# Redesigning a minibinder for a copper-binding protein

The starting design is a 77-residue minibinder that rests its third and fourth helices against a four-helix bundle copper-binding protein from Halobacillus. Structures and outcomes here are computed rather than measured, with each substitution judged by its predicted interface.

Target sequence: MSVCDPKILVERTNLLKECADAYAYAVEVVSKNSVMAEDISRSCAEVCYQSAEECLSLDHDALAEELYNMCYQYAVLCEKIIGNNKPAYEKAQLKESS

Starting design: MSFEEILKEYKKKLEKAKSYEEQIEIAKEGMKLLSDENRRRAKKGDKKAELMLKALVQTMQINPPLMLVVLRHMVAQ

The predicted pose of the binder on its target:
Amino acid sequence: MSVCDPKILVERTNLLKECADAYAYAVEVVSKNSVMAEDISRSCAEVCYQSAEECLSLDHDALAEELYNMCYQYAVLCEKIIGNNKPAYEKAQLKESS
Amino acid sequence: MSFEEILKEYKKKLEKAKSYEEQIEIAKEGMKLLSDENRRRAKKGDKKAELMLKALVQTMQINPPLMLVVLRHMVAQ
């Protein structure tokens, strides 16, 4: 019971919740083939990287390390979604930059 | 079954689990029971149970791997 202080547990799970929410938003934006999909998904990945870094600033216990890994995995998922995305997004990006 | 009794029972269940998939199912069951007990205590005005319920509900709303991580953390006491 002592290691599972509910206030600390809420604060720690909030960090991962922010990652899960960011990923869900990135998925939604990518699925709509928005011209902003890459930029938004990168911002969502940055949210997840930030949350992962906050997990490292916590007391170093097994929960903090596992939360770090899970936040980091969400960041990678946000970036991976861009790579797996629709041709429409890539076409819009290429048209603008070329 | 009290919060503490649930943790003891699910620690044993996790130790006996033979696969990750079985561990995930045990975690889902454990999170449900822990949430129900804390909900019951919270209705009686237990503020610590109220906070624990919030943490458990958030955990269950995110994903099953987190449920397993949190359950393992709690039973490691």

Binder helix 3 runs along the target from Pro6 to Lys17, hydrogen bonding to Thr13 and Asn14. Helix 4 lies across target Leu9, Leu16, Leu63, Glu66 and Met70, and the binder's tail reaches target Cys4.

## Proline 65 to glutamate

What does glutamate do near the start of binder helix 4?

Result: The mutant comes out ahead in the prediction and is carried forward. Proline only grazes target Met70, and glutamate grazes target Met70 and Gln73. Such light contacts do not explain the gain.

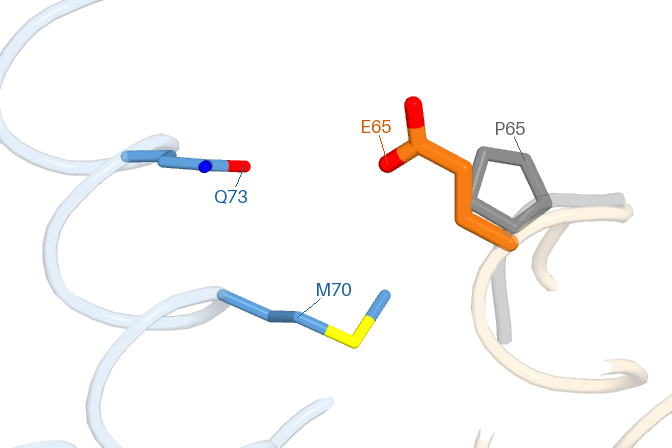
Proline 65 to glutamate, with the old side chain gray, the new one orange, and target Met70 and Gln73 blue. In every panel, a dashed line is a polar contact in that particular model; a bond that most other predictions lack is treated as absent in the text.

## Valine 70 to asparagine

How does a polar side chain fare midway along helix 4?

Result: It is predicted to diminish binding sharply and is dropped. Binder Val70 rests against target Leu9, whereas the mutant cannot be placed reliably. Burying an amide against leucine probably costs hydrogen bonds to water without replacing them.

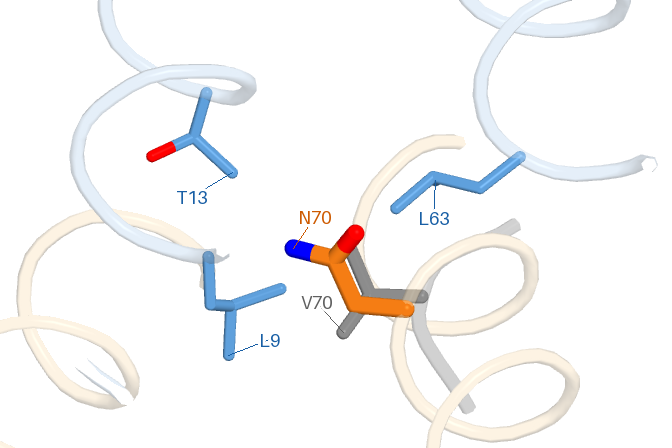
Valine 70 to asparagine, with target Leu9, Thr13 and Leu63.

## Glutamine 58 to asparagine and leucine 66 to alanine

What happens when helices 3 and 4 each get a shorter side chain?

Result: The modelled interaction gets much stronger, and both substitutions stay. Binder Asn58 keeps the hydrogen bonds to target Thr13 and Asn14, while Ala66 only brushes target Leu16 and Met70, which leucine pressed against. Binder Met52 now reaches target Leu9, and binder Gln61 reaches target Lys17. Less bulk may let the helices settle closer, though neither substitution can be credited alone.

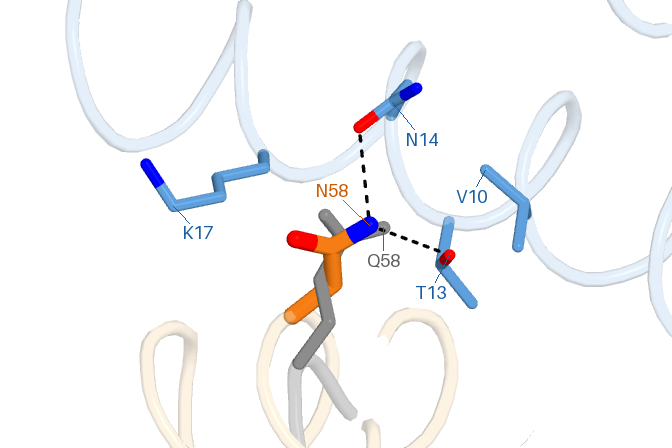
Glutamine 58 to asparagine, with target Val10, Thr13, Asn14 and Lys17.

## Phenylalanine 3 to methionine and arginine 41 to methionine

Do methionines in helices 1 and 2 make a difference?

Result: The prediction is essentially unchanged, so the best design so far stands. Neither position makes lasting contact with the target, before or after.

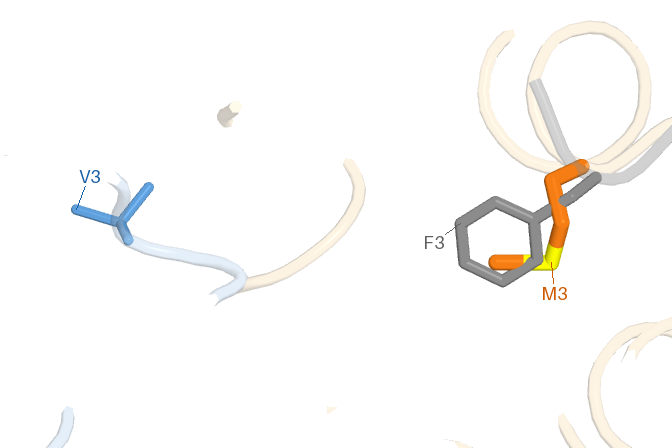
Phenylalanine 3 to methionine, with target Val3.

## Arginine 41 to methionine and glutamine 77 to glutamate

What if the helix 2 methionine comes with an acidic last residue?

Result: This pair is expected to help, and both are kept. Binder Gln77 touched only target Cys4, while Glu77 also meets target Met1 and Val3. Binder His73 gains contact with target Glu66. Since Met41 still has no steady contact, the tail is the likelier cause.

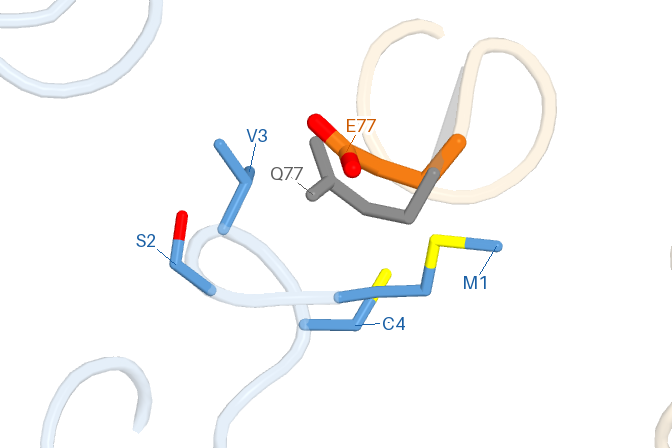
Glutamine 77 to glutamate, with target Met1, Ser2, Val3 and Cys4.

## Glutamate 77 to glycine

What follows from removing that last side chain?

Result: The mutant falls behind in the prediction, so glutamate stays. Contacts with target Met1, Val3 and Cys4 dwindle to a light touch on Val3, and binder His73 no longer leans on target Glu66. Glycine offers less surface and may loosen the tail.

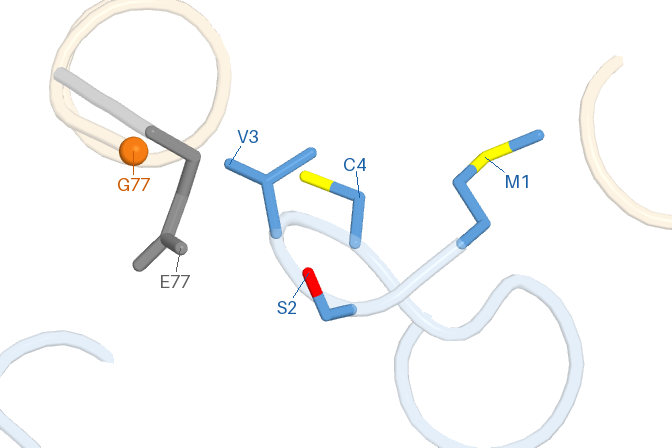
Glutamate 77 to glycine, with target Met1, Ser2, Val3 and Cys4.

## Glutamine 61 to lysine and histidine 73 to glutamate

How does the target take a positive charge on helix 3 and a negative one on helix 4?

Result: The pair is expected to hurt badly and is discarded. Binder Gln61 lay against target Lys17, and binder His73 hydrogen bonded to target Glu66. The mutant has no dependable placement. Each substitution would put like charges together, so either could cause repulsion.

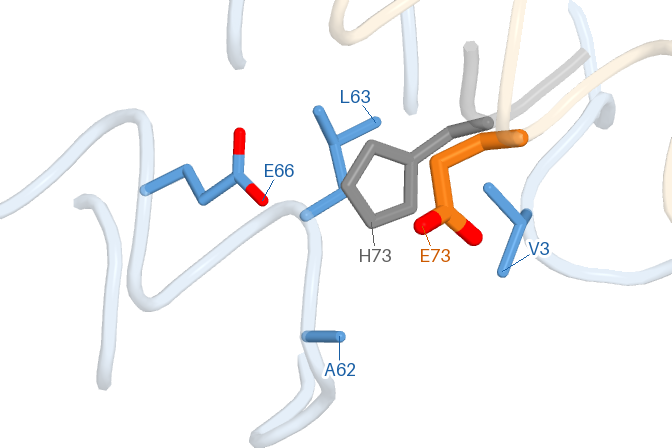
Histidine 73 to glutamate, laid onto the earlier design's pose, with target Val3, Ala62, Leu63 and Glu66.

## Glutamate 65 to glutamine

Does the charge at this helix 4 position matter?

Result: The prediction comes out about level, and glutamate remains. Both side chains lie against target Met70, suggesting that the charge is dispensable. A new hydrogen bond from binder Glu77 to the backbone of target Cys4 brings no evident benefit.

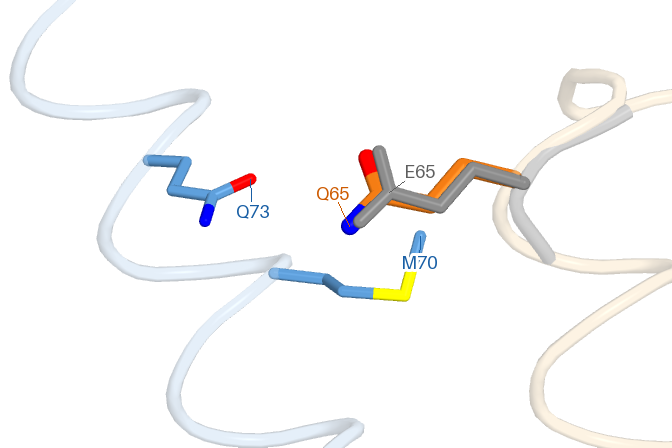
Glutamate 65 to glutamine, with target Met70 and Gln73.

## Glutamine 61 to aspartate and isoleucine 62 to valine

What do an acid and a smaller hydrophobic residue do at the end of helix 3?

Result: Together they are predicted to boost binding, and both join the best design so far. Binder Asp61 stays against target Lys17, now with a complementary charge. Val62 keeps isoleucine's contacts with target Leu16 and Lys17 and adds Ala20 and Tyr74, although binder Asn58 loses its hydrogen bond to target Asn14. Charge, fit or both could be responsible.

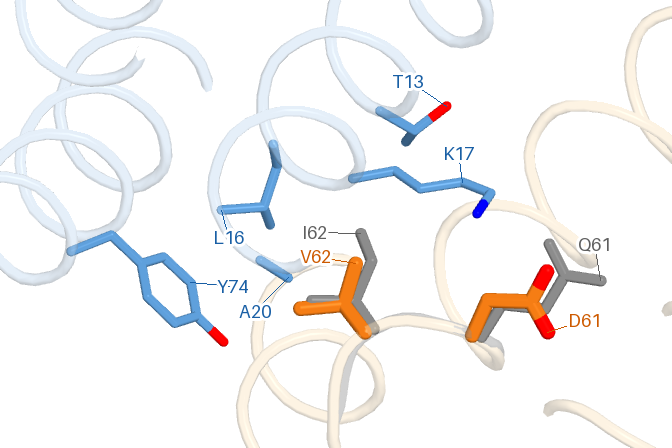
Glutamine 61 to aspartate and isoleucine 62 to valine, with target Thr13, Leu16, Lys17, Ala20 and Tyr74.

## Histidine 73 to phenylalanine and methionine 74 to phenylalanine

How do two phenyl rings fare late in helix 4?

Result: The modelled interaction gets weaker, and neither is kept. Binder Phe74 adds target Val3 and Leu9 to methionine's contact with Cys4. Phe73 touches target Cys4 and Leu63 but gives up Ala62 and the hydrogen bond to Glu66. That polar loss may outweigh the added hydrophobic contact.

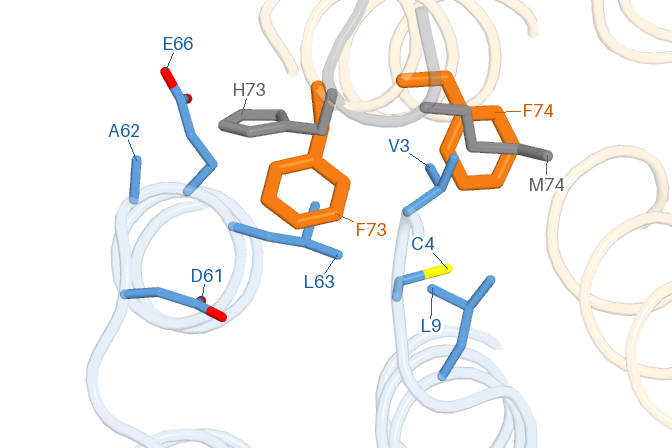
Histidine 73 and methionine 74 each to phenylalanine, with target residues including Cys4, Leu9, Leu63 and Glu66.

## Lysine 54 to asparagine and valine 69 to lysine

What if helix 3 gives up a lysine and helix 4 receives one?

Result: This mutant comes out behind in the prediction and is set aside. Binder Lys69 forms a salt bridge with target Glu66, which valine simply rested against, but binder His73 loses its hydrogen bond there. Asn54 only skims target Val10, where lysine made fuller contact. The new bridge may merely displace an existing interaction.

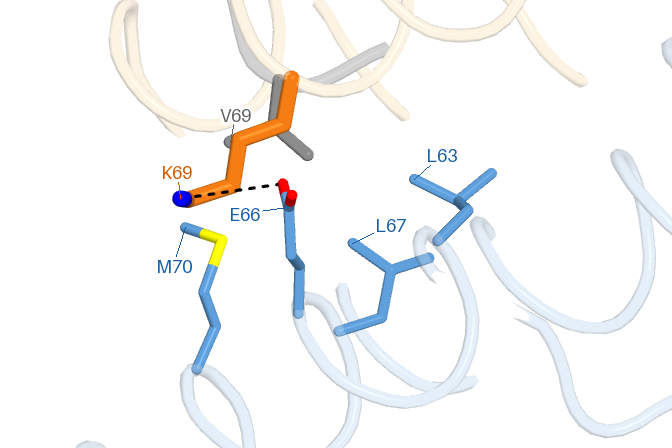
Valine 69 to lysine, with target Leu63, Glu66, Leu67 and Met70.

## Glutamate 65 to glycine and methionine 74 to glutamine

What comes of changing both ends of helix 4?

Result: Predicted binding diminishes greatly, so both are dropped. Binder Gly65 hardly reaches target Met70, glutamate's former partner. Gln74 trades methionine's packing against target Cys4 for faint contacts with Val3, Cys4 and Leu9. Both ends seem to lose their grip, and glycine may also destabilize the helix.

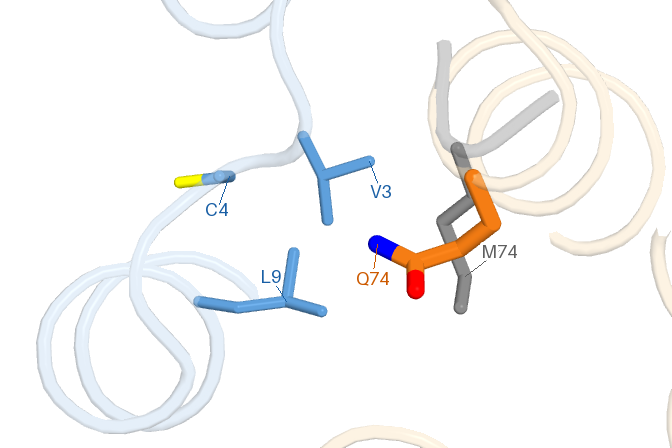
Methionine 74 to glutamine, with target Val3, Cys4 and Leu9.

## Asparagine 63 to aspartate and valine 69 to tryptophan

How does an acid in the loop before helix 4 combine with a large ring on that helix?

Result: The modelled interaction becomes far weaker, and the pair is rejected. Binder residue 63 loses its hydrogen bond to target Tyr74 and meets Met70 instead. Trp69, like valine, lies against target Glu66. Despite new contacts elsewhere, binder Asp61, Glu65 and Met74 lose target Lys17, Met70 and Cys4, respectively, suggesting that the binder shifts.

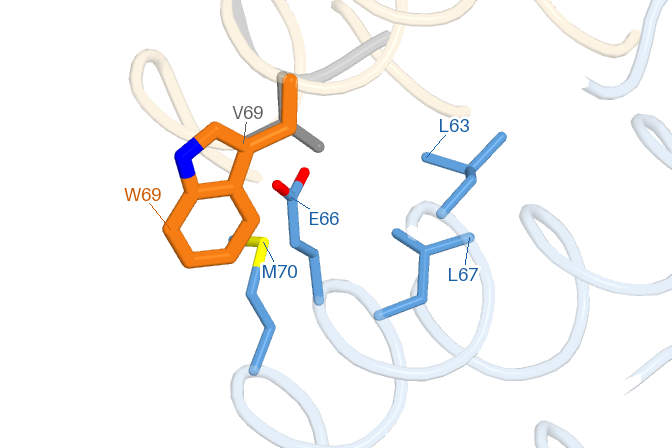
Valine 69 to tryptophan, with target Leu63, Glu66, Leu67 and Met70.

## Histidine 73 to valine

What does a small hydrophobic residue do at this helix 4 position?

Result: The substitution is expected to hurt, so histidine stays. Valine keeps contact with target Leu63 but loses Ala62 and the hydrogen bond to Glu66. This single change supports the idea that histidine suits the site by combining packing with a polar bond.

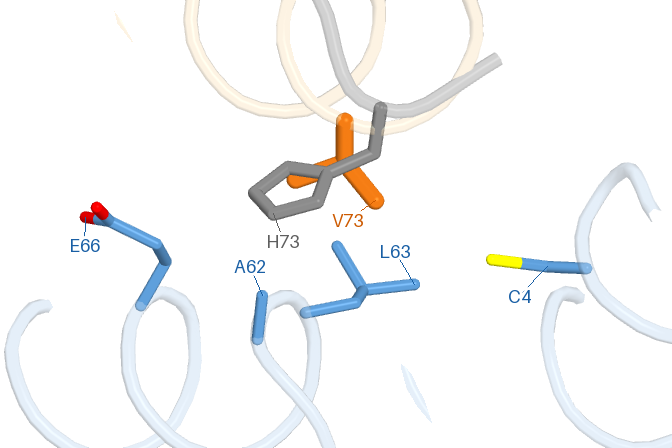
Histidine 73 to valine, with target Cys4, Ala62, Leu63 and Glu66.

## Asparagine 58 to tyrosine and arginine 72 to methionine

What about an aromatic ring on helix 3 and one less charge on helix 4?

Result: The mutant lands far behind in the prediction and is not kept. Binder Asn58 hydrogen bonded to target Thr13, and binder Arg72 formed a salt bridge with target Glu66. No trustworthy arrangement emerges for the mutant. Tyrosine may crowd the target helix, and methionine cannot form the bridge.

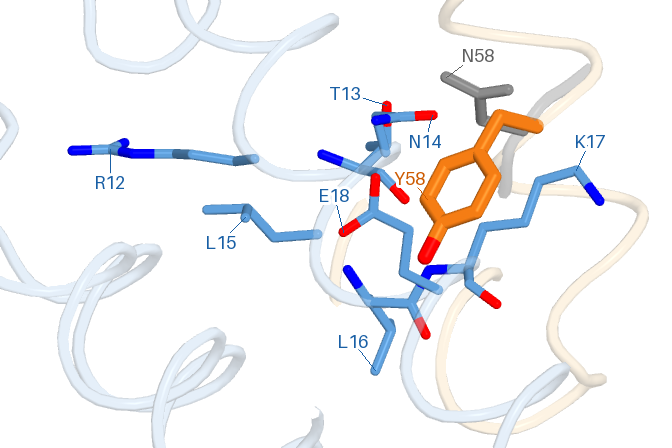
Asparagine 58 to tyrosine, laid onto the earlier design's pose, with target Arg12 through Glu18.

## Glutamate 37 to aspartate and arginine 72 to lysine

Do charge-preserving swaps in helices 2 and 4 register?

Result: They are predicted to diminish binding and are left out. Binder residue 37 has no stable target contact in either form. Lys72 loses arginine's salt bridge to target Glu66, and binder His73 loses its hydrogen bond there too. Arginine's longer reach probably matters.

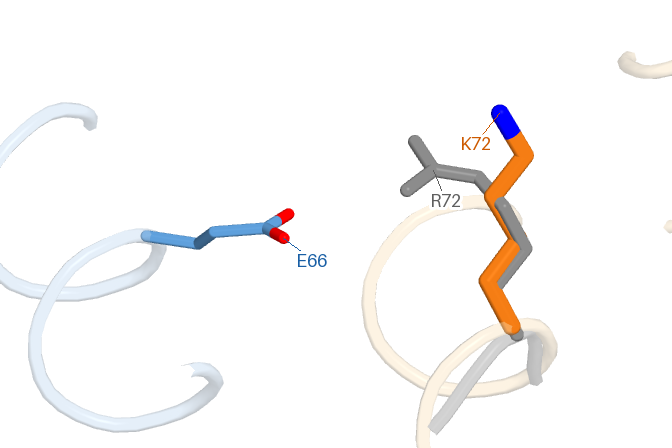
Arginine 72 to lysine, with target Glu66.

## Methionine 52 to phenylalanine and lysine 54 to glycine

What happens when one helix 3 side chain grows and another disappears?

Result: The modelled interaction weakens, and neither substitution stays. Binder Phe52 touches target Pro6 and Leu9 as methionine did, while Gly54 retains little of lysine's contact with target Val10. Binder His73 loses its hydrogen bond to target Glu66, and binder Met74 leaves target Cys4. Either added bulk or added flexibility could disturb the fit.

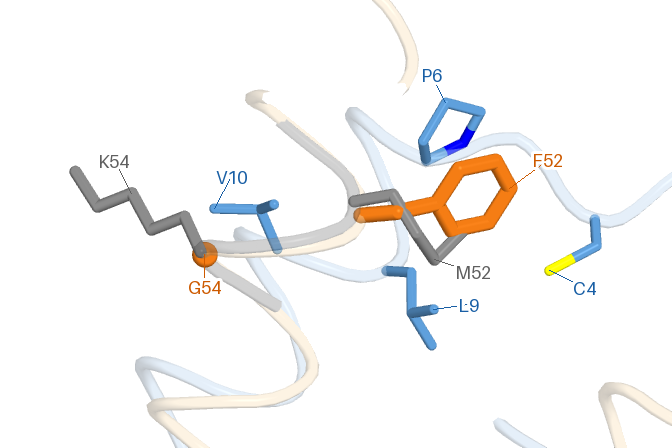
Methionine 52 to phenylalanine and lysine 54 to glycine, with target Cys4, Pro6, Leu9 and Val10.

## The final design

The overall best carries arginine 41 to methionine, glutamine 58 to asparagine, glutamine 61 to aspartate, isoleucine 62 to valine, proline 65 to glutamate, leucine 66 to alanine and glutamine 77 to glutamate. It comes out far ahead of the start in the prediction, with a confidently modelled interface.

Final sequence: MSFEEILKEYKKKLEKAKSYEEQIEIAKEGMKLLSDENRRMAKKGDKKAELMLKALVNTMDVNPEAMLVVLRHMVAE

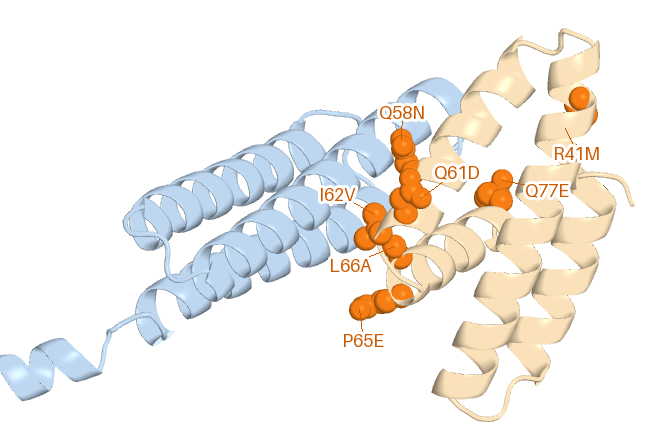
The final complex, with the target pale blue, the binder pale orange and side chains that differ from the start as orange spheres.

## What this target wants from a binder

Along the target's Thr13 to Ala20 stretch and nearby Met70, the predictions favor compact binder residues: Asn58 to hydrogen bond with target Thr13, Asp61 beside target Lys17, and Val62 and Ala66 for hydrophobic contact. These arrived in pairs, so their individual shares are uncertain. In the adjoining loop, binder Asn63 bonds to target Tyr74.

Around target Cys4, Pro6, Leu9 and Val10, they favor nonpolar packing from binder Met52, Val70, Met74 and the long stem of Lys54. At target Glu66, the preferred partners are binder Arg72 and His73, with a modest Val69 alongside. Glutamate and glutamine serve similarly at binder position 65. Glutamate beats glycine at 77, although its contacts do not persist in the final model.

The predictions argue against asparagine at binder position 70 and against losing His73. With less certainty, since the evidence comes from paired substitutions, they also disfavor large rings at 58 and 69, glycine in the contacting helices, and like charges facing target Lys17 or Glu66.